# Designing a minibinder against a tetratricopeptide repeat protein

The surface covered by this binder is mostly helical, with charged side chains interspersed among small hydrophobic patches. It belongs to a tetratricopeptide repeat-containing protein from Streptosporangiaceae, and the sequence shown may be only one domain. The binder has 74 residues and two helices. Every structure and outcome here is a computational prediction, with nothing measured.

Target sequence: MTGDISRSAILLLAAEEWRQAGQPANALDCFQRAVDDGGEVSIDPRAGIADTLFELEQQDEAREVIEAIRADGGVTPATALTLAETLVAYGDLREAHRWATEGAHEAVEGSGEHIALLRTRYRIRVDLGLPEDELDALLDTSH

Starting binder: DDRRRRYRFYSDFLFIIILLEFRFRFRRIFRRFRRYVKRYRGRPEYLYPWEEDLKEEYRELQEEFRRFLRRRRR

Structure prediction before any mutation:
Amino acid sequence: MTGDISRSAILLLAAEEWRQAGQPANALDCFQRAVDDGGEVSIDPRAGIADTLFELEQQDEAREVIEAIRADGGVTPATALTLAETLVAYGDLREAHRWATEGAHEAVEGSGEHIALLRTRYRIRVDLGLPEDELDALLDTSH
Amino acid sequence: DDRRRRYRFYSDFLFIIILLEFRFRFRRIFRRFRRYVKRYRGRPEYLYPWEEDLKEEYRELQEEFRRFLRRRRR
């Protein structure tokens, strides 16, 4: 941060506090305000909305939010990683693998985000019983 | 010194924001862990690999945080 903290970034931190307080409806409001504000953030606030909706067991709504993120395009590697982690946590391993794959293709080679996406993707592949592919091989050379 | 005071205030503000971001990252690890335990209850062969990955992530975050605090003290 160059010394200017966006309103959106502060709203994301506030949403986390609401989640910790057991007030997910207030957290959703904060995330939505961050979306409406449109200020600079490292992770799309809609990822927070989806995670919170999963926590509330509103799976269909959470998946609709995630599909809207995909449809808009331009998803950053940080957002893709966050979505993959959420989807793993709530058991949608195939979609999590898809997000981790897309994120790994978009990430700067050798960056921390790239390595994290490859590691997450690898673990999902093992859990799904999928064979190794060229992206899994990149993880070995990135060490 | 007015310039030193402004610099220290700005530095303290950024320090607090970074602390809150670390707090968020720790909480996210714990939230994910709780979900994995719930999801794989009774199926430890699926849980243990994810649990080990989360433990490593936690250790790496702890070390990152300790390094940040050490730099601040200097």
């Amino acid at each position: 941060m160059t010394g200017d903290i966006s309103r959106s970034a502060i709203l994301l931190l506030a949403a986390e506090e609401w989640r910790q307080a057991g007030q997910p409806a207030n957290a959703l409001d904060c995330f939505q305000r961050a979306v409406d504000d449109g200020g600079e953030v490292s992770i799309d606030p809609r990822a927070g909305i989806a995670d919170t909706l999963f926590e509330l067991e509103q799976q269909d709504e959470a998946r609709e939010v995630i599909e809207a993120i995909r449809a808009d395009g331009g998803v950053t590697p940080a957002t893709a990683l966050t979505l993959a982690e959420t989807l793993v946590a709530y058991g949608d391993l195939r979609e999590a693998h898809r997000w981790a794959t897309e994120g790994a293709h978009e990430a700067v080679e050798g960056s921390g985000e790239h390595i994290a996406l490859l590691r997450t993707r690898y673990r999902i592949r093992v859990d799904l019983g999928l064979p190794e592919d060229e992206l899994d091989a990149l993880l070995d050379t990135s060490h | 010194d007015d310039r030193r005071r402004r610099y220290r205030f700005y530095s303290d503000f950024l320090f607090i924001i970074i602390l809150l971001e670390f707090r968020f990252r720790f909480r996210r690890i714990f939230r994910r862990f709780r979900r994995y335990v719930k999801r794989y209850r009774g199926r430890p062969e699926y849980l243990y690999p994810w649990e080990e990955d989360l433990k490593e992530e936690y250790r790496e975050l702890q070390e990152e945080f300790r390094r940040f605090l050490r730099r601040r003290r200097r």

Each trial makes one or more replacements in the baseline, the best design so far, and is compared with it. Replacements always refer to the binder.

## Trial 1

Y40V underperforms the starting design in silico by a wide margin. Y40, on the binder's first helix, hydrogen bonds to target D127, and with valine the complex can no longer be modelled reliably. A short, branched side chain probably cannot span the same distance.

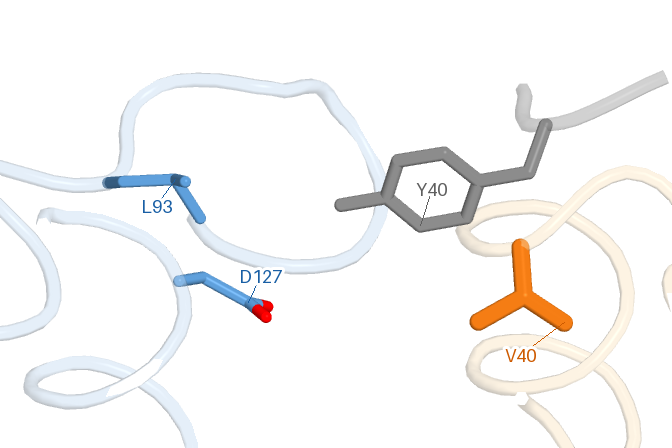
Y40V with target L93 and D127; in the close-ups, the old side chain is gray, the new one orange and target residues blue. These views use one predicted model apiece and draw its polar contacts as dashes; the text counts only contacts that most of the models share.

## Trial 2

E21M+R31E also underperforms heavily, leaving the binder's placement uncertain. Binder E21 only grazes target M1 and L13, whereas R31 forms a salt bridge with target E16 and a hydrogen bond to Q20. Glutamate at 31 could repel E16, but the effects of the two replacements cannot be separated.

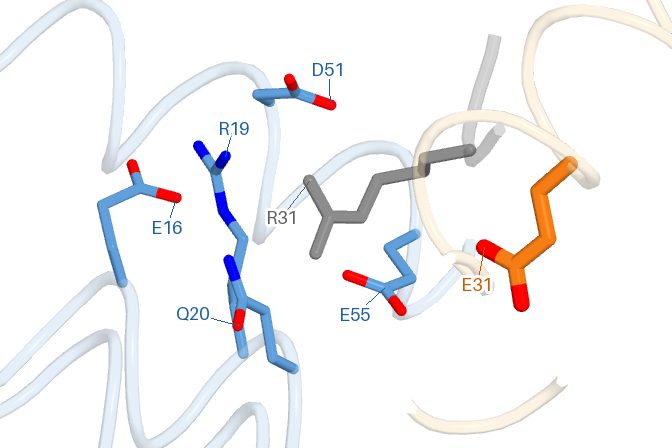
R31E with target E16, R19, Q20, D51 and E55.

## Trial 3

F26L+F33Y performs on a par with the baseline and is not kept. Neither position makes lasting contact with the target, before or after. Binder R28 loses its links to target D51 and the T82 backbone, apparently at little cost.

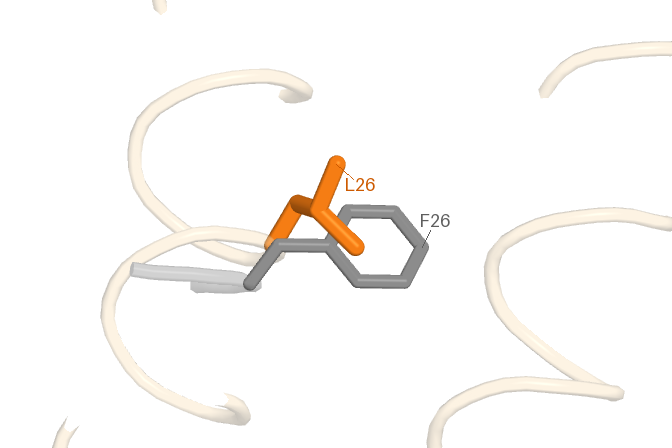
F26L, with no target residue near enough to draw.

## Trial 4

On its own, E21L underperforms severely in silico. The original glutamate hardly reaches target M1 and L13, yet leucine yields no dependable model of the complex. The contacts do not explain this, though the position may dislike larger hydrophobic side chains, which would also fit the methionine in trial 2.

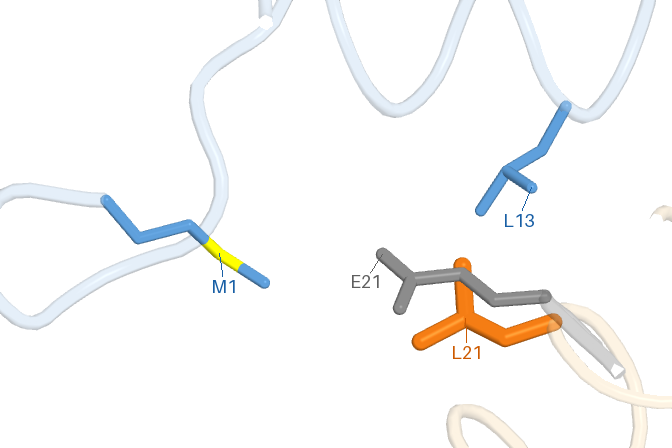
E21L with target M1 and L13.

## Trial 5

R27F outperforms the starting design in silico and becomes the baseline. On the binder's first helix, arginine lies against target E16 and Q20 and forms a salt bridge with E17. Phenylalanine gives up the bridge but keeps the packing, while binder Y46 gains contact with target V126. A rigid ring may cover the carbon portions of E16 and Q20 better than a flexible arginine does.

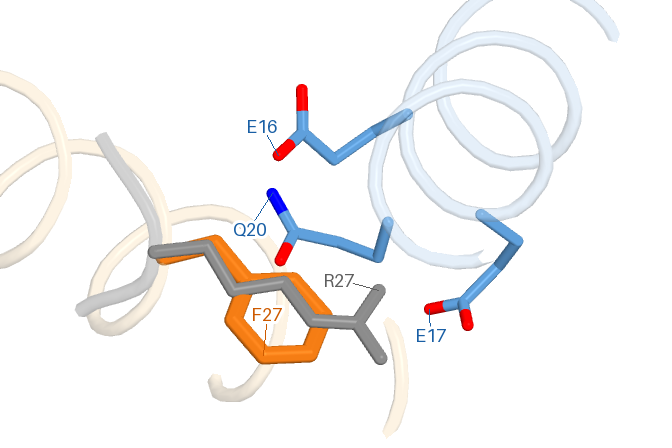
R27F with target E16, E17 and Q20.

## Trial 6

F24Y matches the baseline, so phenylalanine stays. Either ring rests against target L13 and E16, and the added hydroxyl finds no hydrogen-bond partner on the target. Nonpolar packing seems to be this position's job.

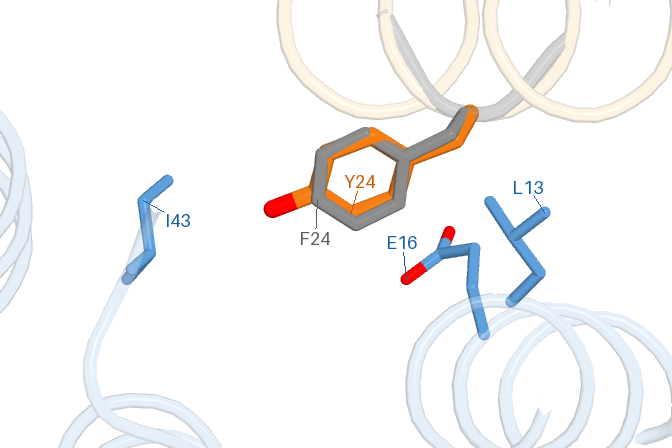
F24Y with target L13, E16 and I43.

## Trial 7

F9E+P49G outperforms the baseline in silico, and both replacements are carried forward. Binder position 9 stays clear of the target. In the second helix, P49 leans on target R123, whereas G49 hydrogen bonds to it through the backbone. Binder R31 also gains a salt bridge with target E55. Removing proline may let the backbone settle against R123, but neither replacement is tested alone.

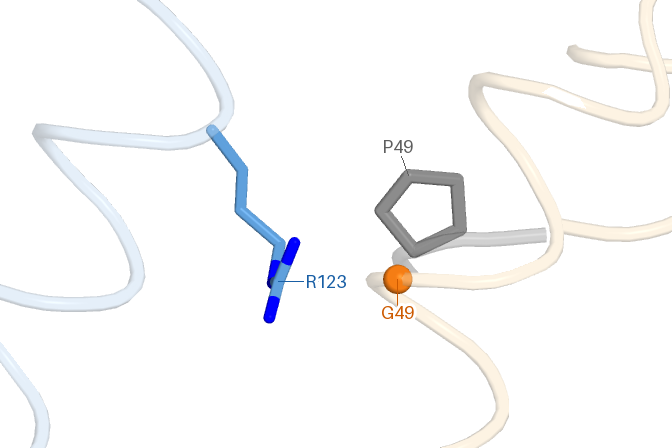
P49G with target R123.

## Trial 8

With Y40R, the design underperforms by a large margin. Tyrosine both packs against target D127 and hydrogen bonds to it. Arginine could in principle pair with that aspartate, yet it holds no stable target contact, and neighbouring binder R39 slips off target V88 and L93. Together with Y40V, this suggests that the ring offers something a positive charge cannot replace.

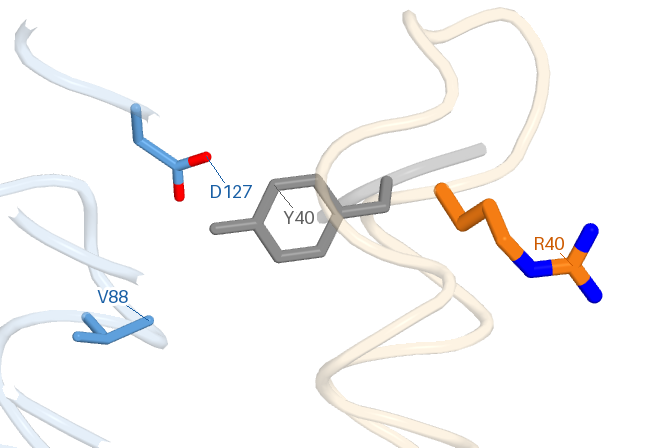
Y40R with target V88 and D127.

## Trial 9

R35D falls far short, underperforming the baseline in silico. Despite lying near target R19, binder R35 forms salt bridges with target D51 and E55, packs against A89 and Y90, and hydrogen bonds to Y90. With aspartate there is no trustworthy docked arrangement, plausibly because it shortens the side chain and puts negative charge in an acidic site.

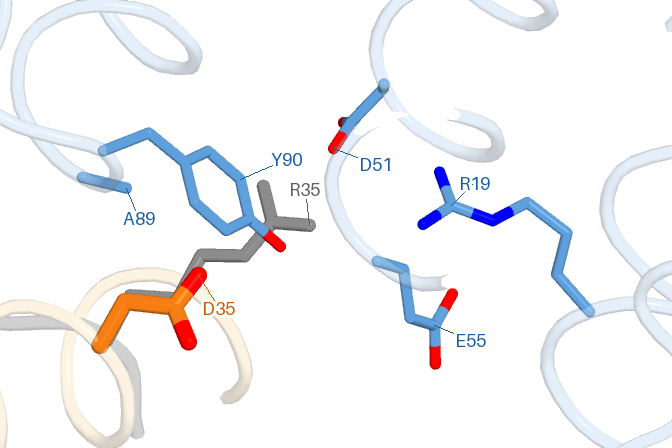
R35D with target R19, D51, E55, A89 and Y90.

## Trial 10

F27E+R35V+R39Y+D53E underperforms badly. Binder E27 keeps contact with target Q20 but loses E16. Binder V35 still meets target A89 and Y90 but cannot form salt bridges. Position 39 trades target V88, L93 and D127 for Y90, and position 53 loses its salt bridge with target R123. The combined loss of charge pairing is a likely cause, though no single replacement can be blamed.

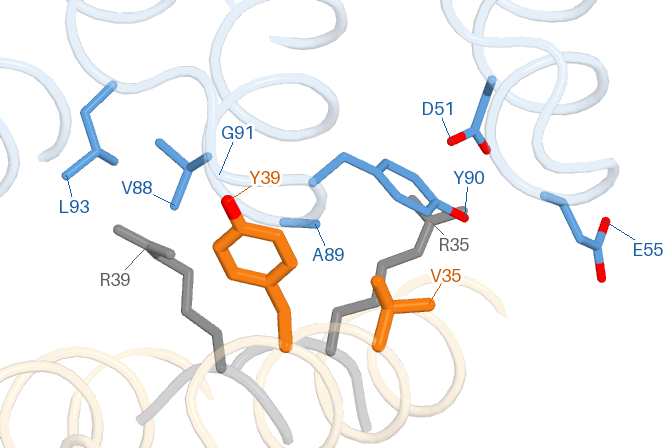
R35V and R39Y with target D51, E55, V88, A89, Y90, G91 and L93.

## Trial 11

R72H leaves performance essentially unchanged and is set aside. The position is near the end of the binder's second helix, where neither side chain engages the target.

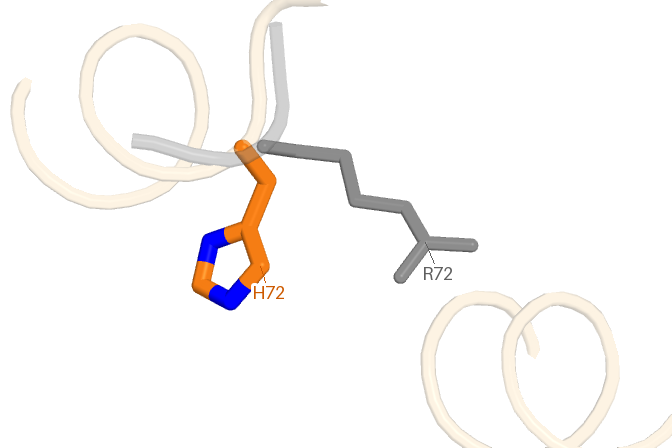
R72H, with no target residue within drawing range.

## Trial 12

R41A ties with the baseline and is not adopted. Although it directly follows binder Y40, this loop position has no persistent target contact as arginine or alanine, which probably explains its tolerance.

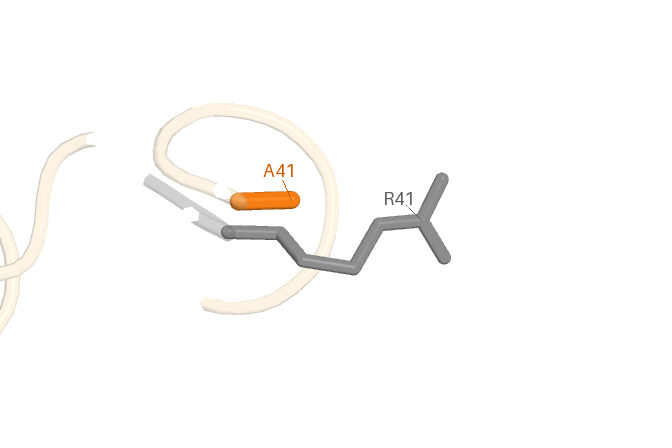
R41A, with no target residue close enough to show.

## Trial 13

F27Y+R31Y+W50R+D53N underperforms drastically in silico, with no convincing model of the complex. In the baseline, binder F27 covers target E16 and Q20, and binder R31 pairs with E16 and E55. On the second helix, W50 nestles among target V88, T120, R123 and I124, while D53 pairs with R123. Arginine at 50 would put charge in a largely nonpolar site beside another arginine, but any of these replacements could contribute.

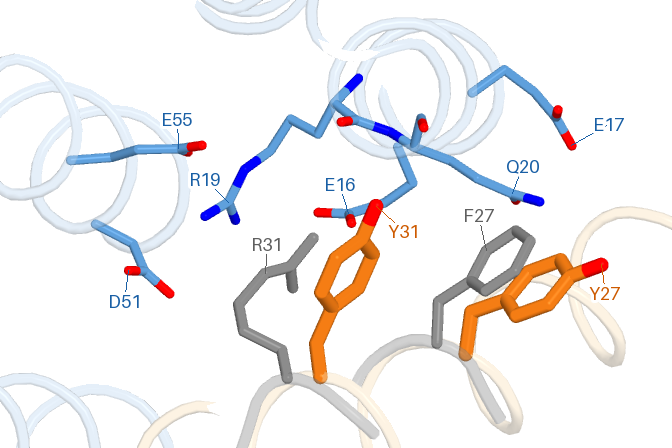
R31Y and F27Y with target E16, E17, R19, Q20, D51 and E55.

## Trial 14

R4E+R5Y performs about as well as the baseline, which stands. Both positions lie at the start of the binder's first helix and make no regular target contact in either version, so even a charge reversal seems to matter little.

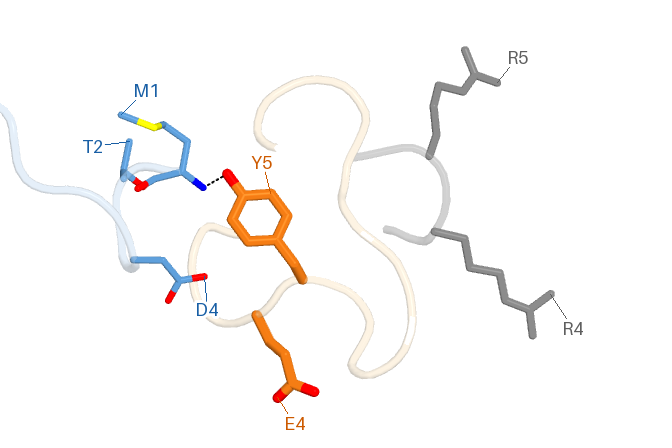
R5Y and R4E with target M1, T2 and D4, the old binder laid onto the new pose.

## Trial 15

F24L+Y40F comes out level with the baseline and is not retained. Binder L24 preserves the packing against target L13 and E16. Binder F40 still lies against target D127, although it cannot make tyrosine's hydrogen bond. Given the results for valine and arginine, the ring at 40 appears more important than the hydroxyl.

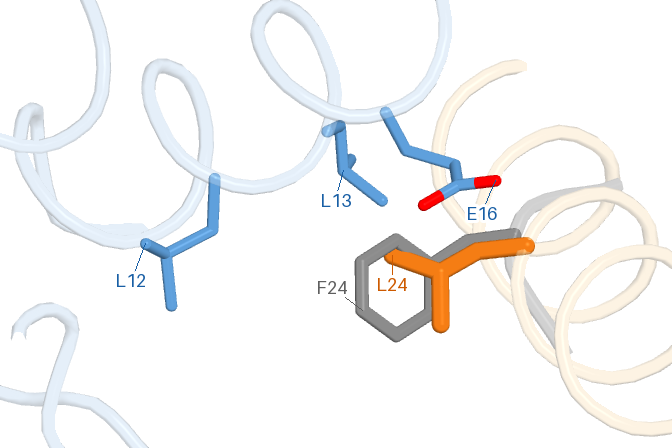
F24L with target L12, L13 and E16.

## Trial 16

E21T+Y46V+Y48R+R67E outperforms the baseline in silico and takes its place. Binder position 21, which packs against target L13 in the baseline, only brushes it as threonine. In the second helix, V46 gives up tyrosine's contact with target V126 and just skims D127, while positions 48 and 67 remain off the interface. Contacts become sparser, so they do not account for the gain, and no replacement can be credited individually.

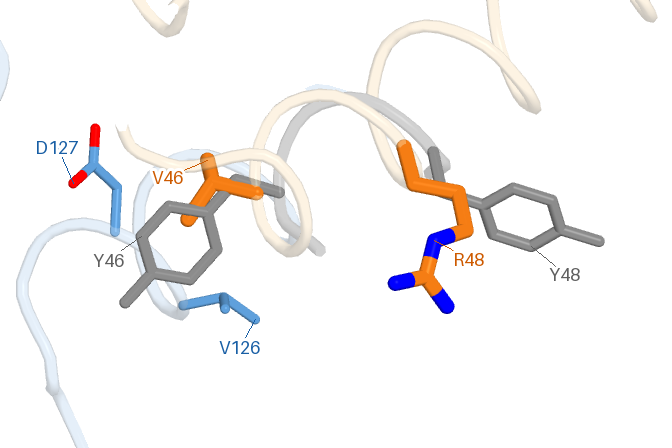
Y46V and Y48R with target V126 and D127.

## Trial 17

R39Y underperforms the new baseline by a long way. Arginine, late in the binder's first helix, hydrogen bonds to the backbone of target V88 and packs against A89. Tyrosine lies on target Y90 and G91 instead. Binder Y40 switches its hydrogen bond from target D127 to the V88 backbone, and binder F24 and F27 lose contact with target L13 and E16, respectively. The ring appears to disturb how the whole helix sits.

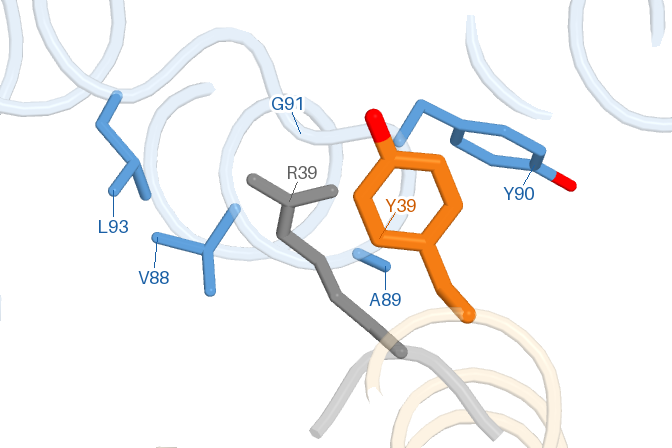
R39Y with target V88, A89, Y90, G91 and L93.

## Trial 18

F13I+F24Y+R43L+E60L underperforms sharply, and the binder has no well-defined placement. In the baseline, binder F13 and E60 scarcely reach the target, and F24 covers target L13 and E16. Loop residue R43 forms a salt bridge with target D127, which leucine cannot do. Since F24Y was neutral earlier, R43L is a reasonable suspect, although it is never tested alone.

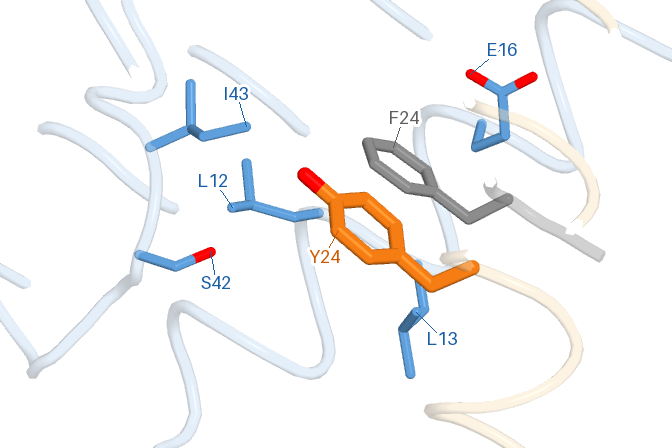
F24Y with target L12, L13, E16, S42 and I43.

## Trial 19

R28I+R35F+Y40F+R43I greatly underperforms in silico and gives no reliable complex. The replaced arginines form salt bridges in the baseline: R28 with target E85, R35 with D51 and E55, and R43 with D127. Hydrophobic side chains cannot supply these. Y40F was tolerated in trial 15, so losing the arginines together is the likelier explanation.

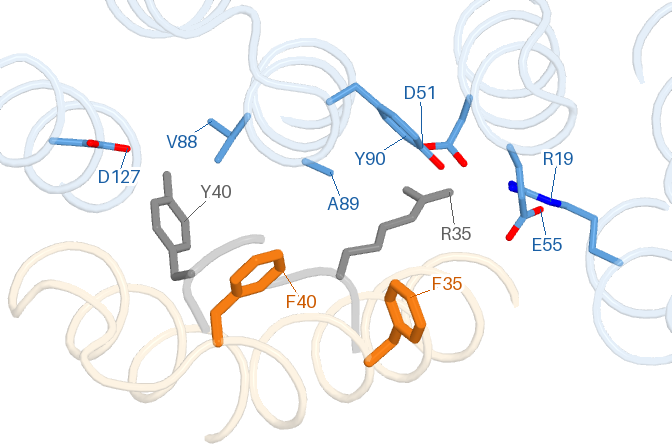
R35F and Y40F with target R19, D51, E55, V88, A89, Y90 and D127, the variant laid onto the earlier design's pose.

## The resulting design

The best design comes from trial 16 and carries F9E+E21T+R27F+Y46V+Y48R+P49G+R67E. It far outperforms the starting design in silico, and its interface is predicted with confidence.

Final binder: DDRRRRYREYSDFLFIIILLTFRFRFFRIFRRFRRYVKRYRGRPEVLRGWEEDLKEEYRELQEEFREFLRRRRR

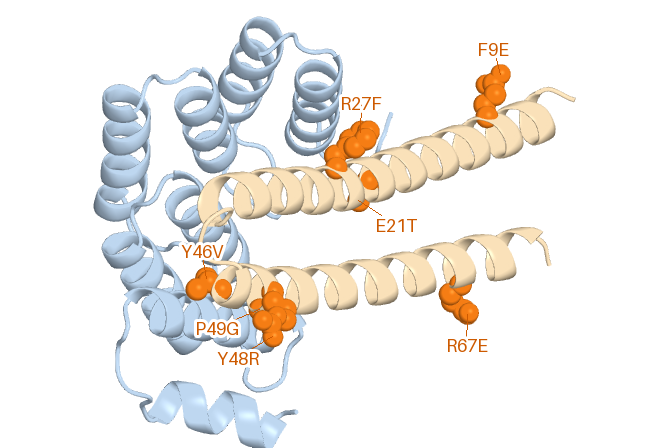
The final complex, with the target pale blue, the binder pale orange and side chains that differ from the start as orange spheres.

## What this target wants from a binder

The predictions favor a first helix that presents arginines to the target's acidic residues. Binder R23 meets target E17, R31 meets E16, R28 and R32 meet E85, and R35 meets D51 and E55. Binder R39 holds the target V88 backbone, and R43 in the loop reaches target D127. Of these, R35 and R39 have support from single replacements.

The models also favor packing around those charges: phenylalanine at binder 27 against target E16 and Q20, a ring or leucine at 24 against L13 and E16, and an aromatic ring at 40 against D127. On the second helix, binder W50 covers the patch around target V88 and I124, while G49 and D53 engage target R123, although these three are only ever changed alongside other positions.

The predictions argue against acidic residues at binder 35 and probably 31, tyrosine at 39, valine or arginine at 40, leucine at 21, and removing several salt bridges at once. Positions away from the target, such as 4, 5, 26, 33, 41 and 72, tolerate the replacements tried but bring no computed gain.